Client: The target is an N-acetyltransferase domain-containing protein from Streptosporangiales: MHSNTVNPTTRLLTLRAATGADLPGVLALLAETADWLNGRGVRQWPAGGFPAERIAPLIEEGTMYLLDGEEGPAATLALDGQADPEFWAAGDDPGSALYVHKLSVARAHSGRGLGEALLDWAGLRVLAMGRKWLRLDCSKDNTRLQDYYRDQRFAHLRTVDLPHRASGALFQRAGGLRGRALGTAMPFVDWRGSSVRQHV

The starting minibinder is: MKFKSEEDLVDYFKTLYEEFYELVKEYENSKDKKEKAELKDEVLKKNKKVISLVVDHPSLVQLYDEFVEYYQNQ

The predicted pose of the binder on its target:
């Protein structure tokens, strides 16, 4: 018997900016991921995910991206130029980077390299915007996730230990650097909307 | 792959991207499940060539971004 993962289909996965109609599916995916993490004892995201008022603005700004799946998004990633001031100081040159948030891959699509490919896509965005770094912050206590980012060739810069934040392990990678060897196909095509929605 | 000039590199990229876009259109228009699955694989193979070219020649990154935007508004 084969794995319980989703069987291959004819559907071409496409990357695009989320729209207002996508909000329920995006919220559901983030909730699935949060519940999966909490079920493993990983405190990273609030139980049940994020409320609509936290996510809808990202969609309205055009900074929430998704991979179109047959029954909702296969993955999400938010990407913008907004550096969290509790983590990134003036000495970090926060304007030199794009920041990854809310990276999530549906459990049914796990093991297909979608997260790695989205990070590589985000790196191309950094270069296209004339910036230097792809940056993120993740849970201070999630050593598996931190090791994942190291395996994707992110450098750990430092950990900012704030009592009110679960996050604080800071990572960056040069925009042109990829976590996968050249020749590994992106398992999706970039089908963003108009460039008006891509201004960051 | 080596190119004699930036102009030759850009011309090659434009041809490669157009071929990729035509495959996407064929995929979208296909009604046969077997044909559509084969077209999907061809689209991804061509996309890999496009992405590899841009990675190998970062001077193309802005042009690539412009082409993604342009062809989606056709």

Consultant: All structures and binding effects here are computed, and none is measured.

Client: The first candidate is Y27→Q/K33→T/K36→S/Y64→R. Binder Y27 hydrogen-bonds to the backbone of target T10 and L12 and rests on L12. K36 leans on T10, K33 grazes it, and Y64 grazes target D190.

Consultant: The predicted loss is large, and the binder cannot be placed reliably. Removing the Y27 ring may contribute, but the mutations cannot be separated.

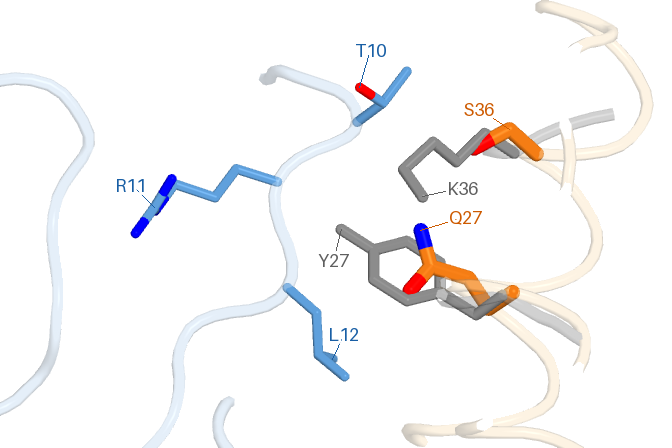
Y27→Q/K36→S overlaid on the earlier pose near target T10, R11 and L12, with old side chains gray, new ones orange and target residues blue. Only one of the repeated predictions is pictured each time, with dashes for its possible hydrogen bonds; the description keeps to bonds found in a majority of the models.

Client: What about K40→T? The lysine lies against target T10 and L12 and hydrogen-bonds to the T9 backbone.

Consultant: Computed binding goes down. Threonine bonds to the T10 backbone instead but gives up the packing, apparently a poor trade in this setting.

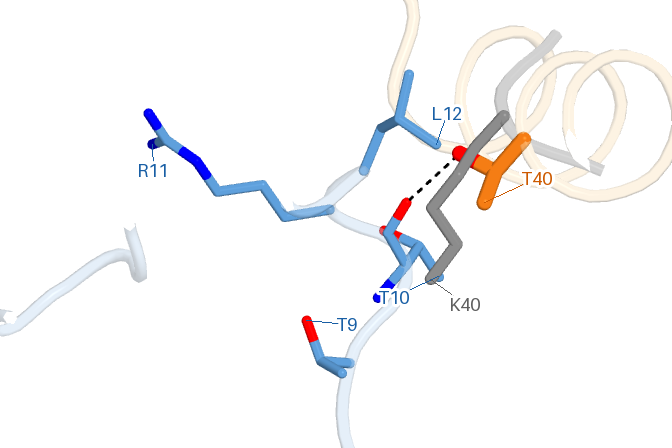
K40→T beside target T9 through L12.

Client: Binder N47 hydrogen-bonds to the target's F188 backbone and contacts V189. How does N47→S fare?

Consultant: It is expected to reduce affinity. Serine only brushes target M186, F188 and V189, probably being too short for the backbone bond. Binder E28 and Y71 gain contacts with target W191, while Q72 loses its hold on W191 and R192.

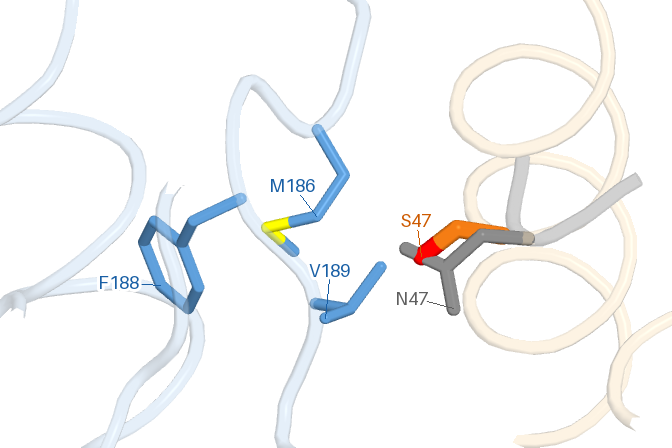
N47→S beside target M186, F188 and V189.

Client: And E28→S, where the glutamate just reaches target W191?

Consultant: That gives a predicted gain and becomes the running best. Serine only skims target V200, but binder Y27 now settles against V200, and K40 against target R11. The smaller side chain may help indirectly, letting these residues fit more closely.

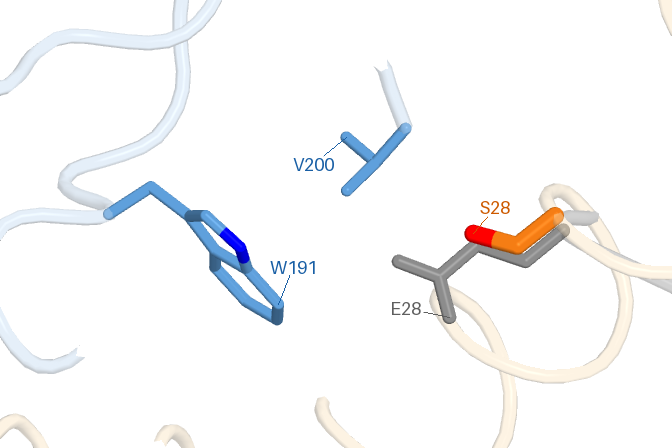
E28→S with target W191 and V200.

Client: Next is F20→V/K40→M. F20 rests on target V189, and K40 runs along T10, R11 and L12.

Consultant: This is predicted to impair binding severely. Methionine keeps the lysine's packing, but valine has no lasting contact. Binder Y27 lets go of target T10 and V200, although S52 gains a hydrogen bond to target R178. Valine may be too small here, and it favors helices less, but its effect is not isolated.

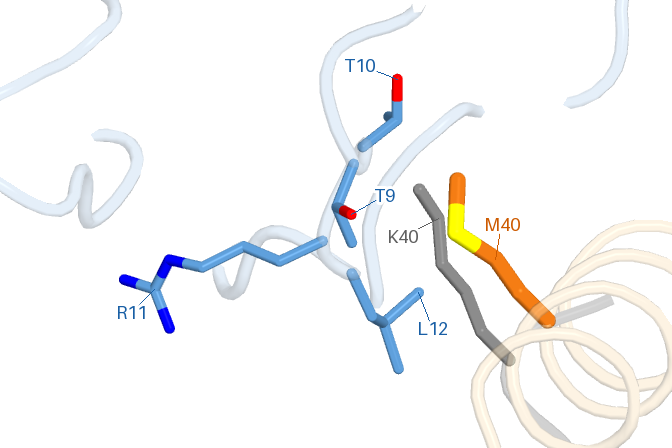
K40→M beside target T9 through L12.

Client: How about V55→I/V68→A? V55 sits against target R178, and V68 against D190 and R192.

Consultant: Computed binding drops sharply. Isoleucine retains R178, which binder S52 also bonds to, whereas alanine hardly reaches R192 and binder Q72 loses its packing on target G193. Thinner packing along the third helix is a plausible cause, though isoleucine may share the blame.

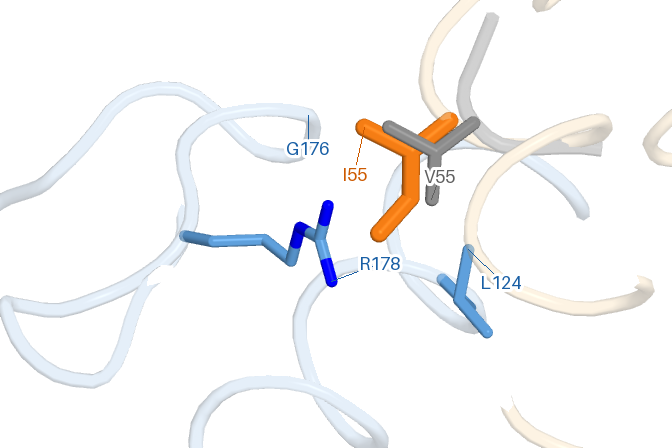
V55→I with target L124, G176 and R178.

Client: Binder V24 touches target W191, and D65 forms salt bridges with target R125 and R192. What does V24→L/D65→W do?

Consultant: It is predicted to destabilize the complex greatly, and no dependable binding arrangement emerges. Tryptophan cannot replace an acid's charge between arginines, which may be the problem, though the larger leucine could also matter.

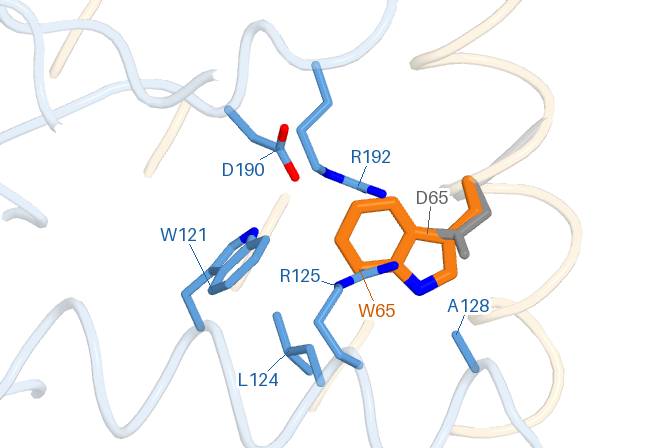
D65→W overlaid on the earlier pose near target R125, A128, D190 and R192.

Client: Consider F20→L/K36→R/Q62→K/N73→S. F20 contacts target V189 and K36 contacts T10, while Q62 and N73 hydrogen-bond to the target backbone at A128 and G193, respectively.

Consultant: The set is expected to enhance affinity, and all four join the running best. L20 has no persistent contact, R36 sits near the like-charged target R11, K62 rests on A128, and S73 grazes G193. Binder Y27 loses target T10 and V200.

The benefit may come from the third helix, where D65 now touches A128, V68 makes a backbone hydrogen bond with G193, and E69 forms a salt bridge with target R192. No single mutation can take the credit.

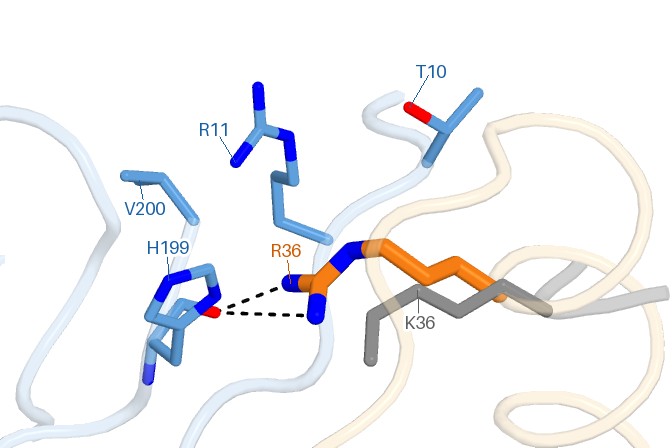
K36→R with target T10, R11, H199 and V200.

Client: What of S28→L/R36→L/K40→L/I51→T? S28 has no regular partner, R36 is near target R11, and I51 grazes target L124. K40 bonds to the target's T9 backbone and lies along T10 through L12, close to positively charged R112.

Consultant: A large predicted loss follows, with no trustworthy placement of the binder. Putting leucines at three polar positions while making I51 polar may upset the helices' surface pattern, but there are no contacts to confirm that.

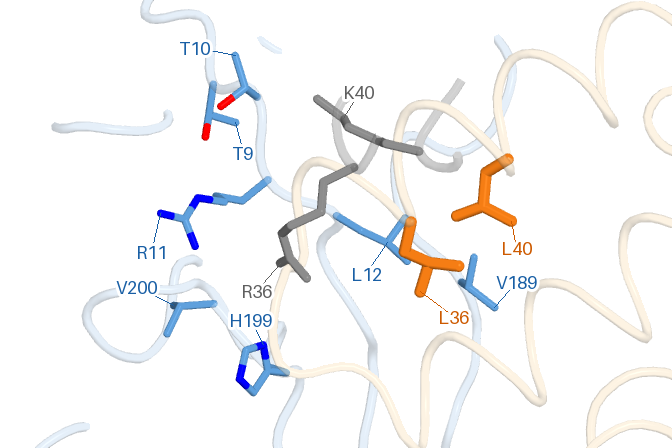
K40→L/R36→L overlaid on the earlier pose near target T9 through L12.

Client: And V24→I/S28→D/R36→N/K48→Y? V24 meets target W191 and K48 meets A185; S28 is free, and R36 neighbors target R11.

Consultant: Computed binding falls steeply. Tyrosine keeps A185, D28 and N36 hold nothing steadily, and I24 leaves W191, only brushing target V189. Binder Y64 gains target L124, but the D65 contact with A128 and the V68 bond to G193 disappear. A looser fit around W191 may contribute.

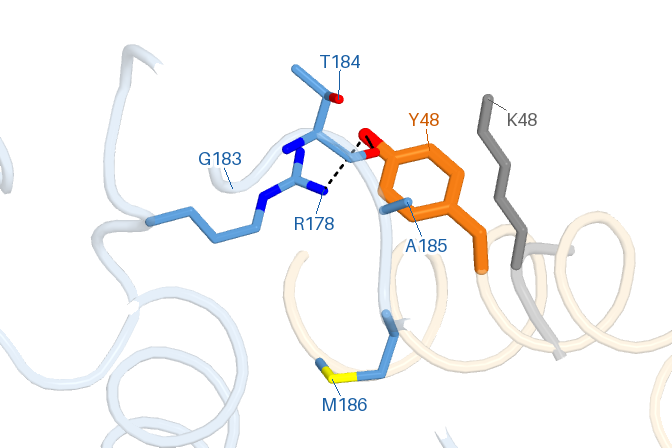
K48→Y with target R178 and G183 through M186.

Client: Next comes K40→T/Q72→S. K40 still spans target T9 through L12, near R112. Q72 bonds to the target's D190 backbone and touches W191 and G193.

Consultant: This pair is predicted to stabilize the complex and is carried forward. T40 rests on L12. S72 keeps W191, hydrogen-bonds to the G193 backbone, and pairs its own backbone with that of target S194. Binder I51 and S52 pick up target T184, although N47 loses V189 and V68 loses its G193 bond.

Since K40→T alone is unfavorable in the starting design, serine's fit against this loop may be responsible, but the surrounding sequence has changed too.

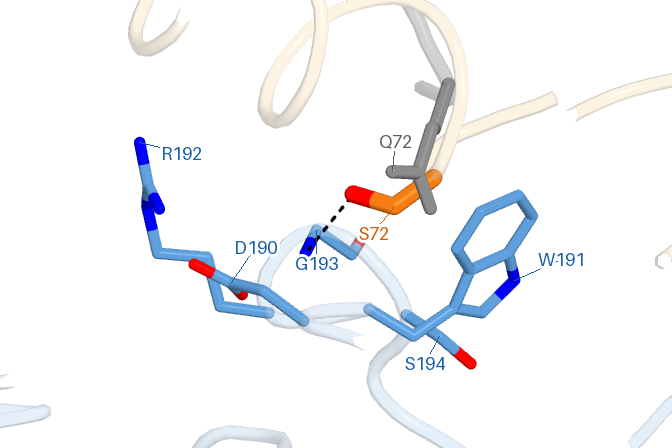
Q72→S beside target D190 through S194.

Client: What happens with K48→Y/K62→W? K48 lies on target T184 and A185, and K62 now bonds to the target's A128 backbone.

Consultant: It is predicted to impair binding. Tyrosine preserves the packing, but tryptophan finds no stable partner. Binder I51 and S52 lose T184, while T40 gains a bond to the target's L12 backbone. The losses at A128 and T184 probably outweigh that.

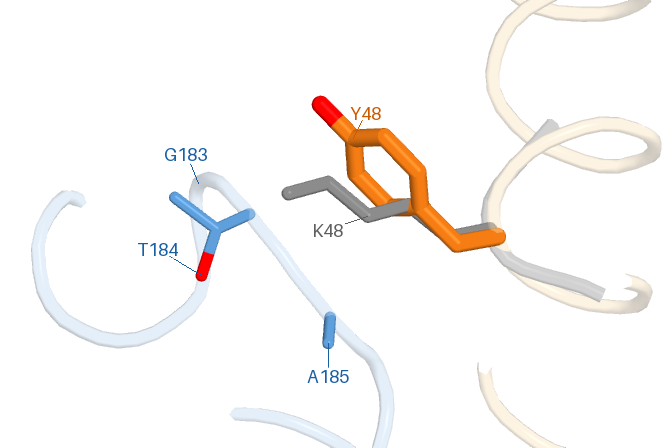
K48→Y beside target G183, T184 and A185.

Client: How about Y27→W/N47→M/S52→L/Y71→D? Y27 covers target R11 and L12 and bonds to the L12 backbone. N47 bonds to the target's F188 backbone, S52 touches and bonds to T184, and Y71 skims W191.

Consultant: This is expected to reduce affinity greatly, and the binder's position becomes uncertain. Replacing three hydrogen-bonding residues with bulkier, more hydrophobic ones could explain it.

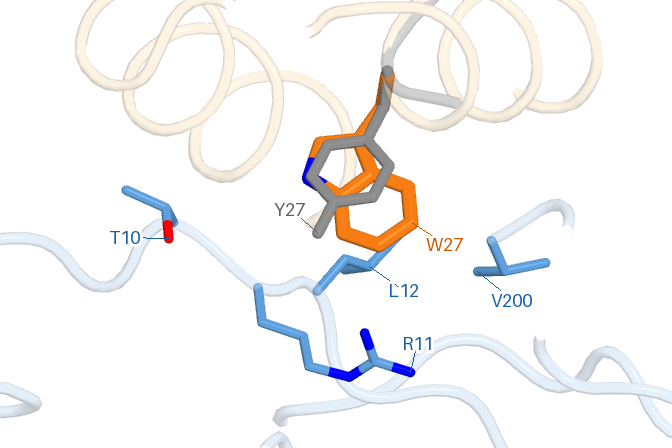
Y27→W overlaid on the earlier pose near target T10, R11, L12 and V200.

Client: And Y27→F/V68→Q/E69→A/Y71→F? Y27 and Y71 start with those same contacts, V68 leans on target D190 and R192, and E69 pairs with R192's charge.

Consultant: The predicted loss is large. F27 and Q68 retain their packing, and F71 still skims W191. However, the L12 backbone bond and E69 salt bridge vanish, and binder I51 and S73 slip off target T184 and G193. The missing hydroxyl and acid are likely contributors, though neither is isolated.

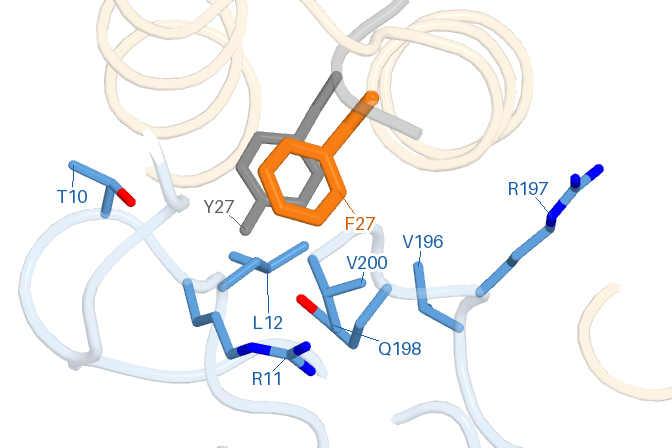
Y27→F with target T10 through L12, V196 through Q198, and V200.

Client: Binder I51 rests on target T184. What does I51→R do?

Consultant: Computed binding goes down. Arginine contacts target M186 instead, and binder L20 loses the contact it has by now made with target V189. A long, charged side chain seems to fit this spot less well than isoleucine.

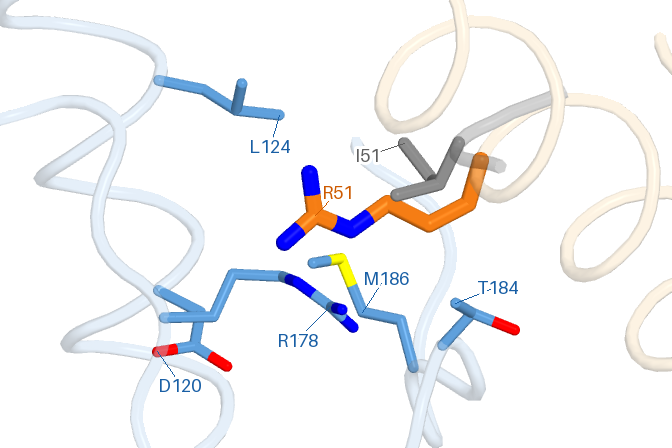
I51→R with target D120, L124, R178, T184 and M186.

Client: Which design is best overall?

Consultant: The one carrying F20→L/E28→S/K36→R/K40→T/Q62→K/Q72→S/N73→S, with a large predicted gain over the start and a confidently modelled interface: MKFKSEEDLVDYFKTLYEELYELVKEYSNSKDKKERAELTDEVLKKNKKVISLVVDHPSLVKLYDEFVEYYSSQ

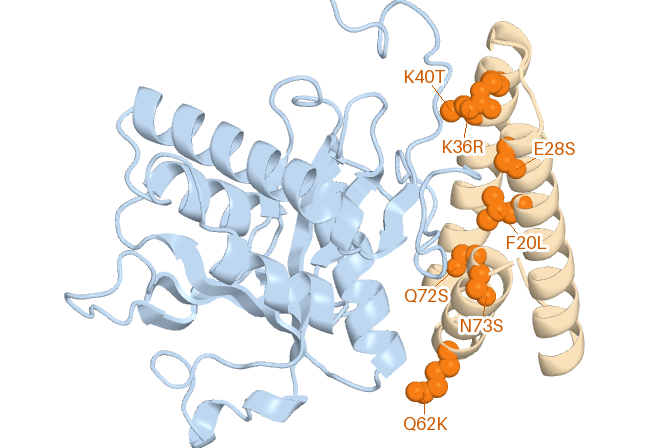
The final complex, with the target pale blue, the binder pale orange and side chains that differ from the start as orange spheres.

Client: What does this target want from a binder?

Consultant: The predictions favor hydrophobic packing against its loops: binder L20 on V189, Y21 and V24 on W191, V43 and L44 on L12, and I51 and V55 on T184. They also favor hydrogen bonds to the target backbone, from tyrosine at 27, asparagine at 47, lysine at 62 and serine at 72. On the third helix, acidic D65 meets target R125 and R192, and E69 meets R192, with V68 packed alongside.

They argue against serine at 47 and arginine at 51. Less certainly, because those mutations come in groups, they discourage removing the Y27 hydroxyl or either acid, shrinking V68, enlarging V24, and putting tryptophan at 27, 62 or 65.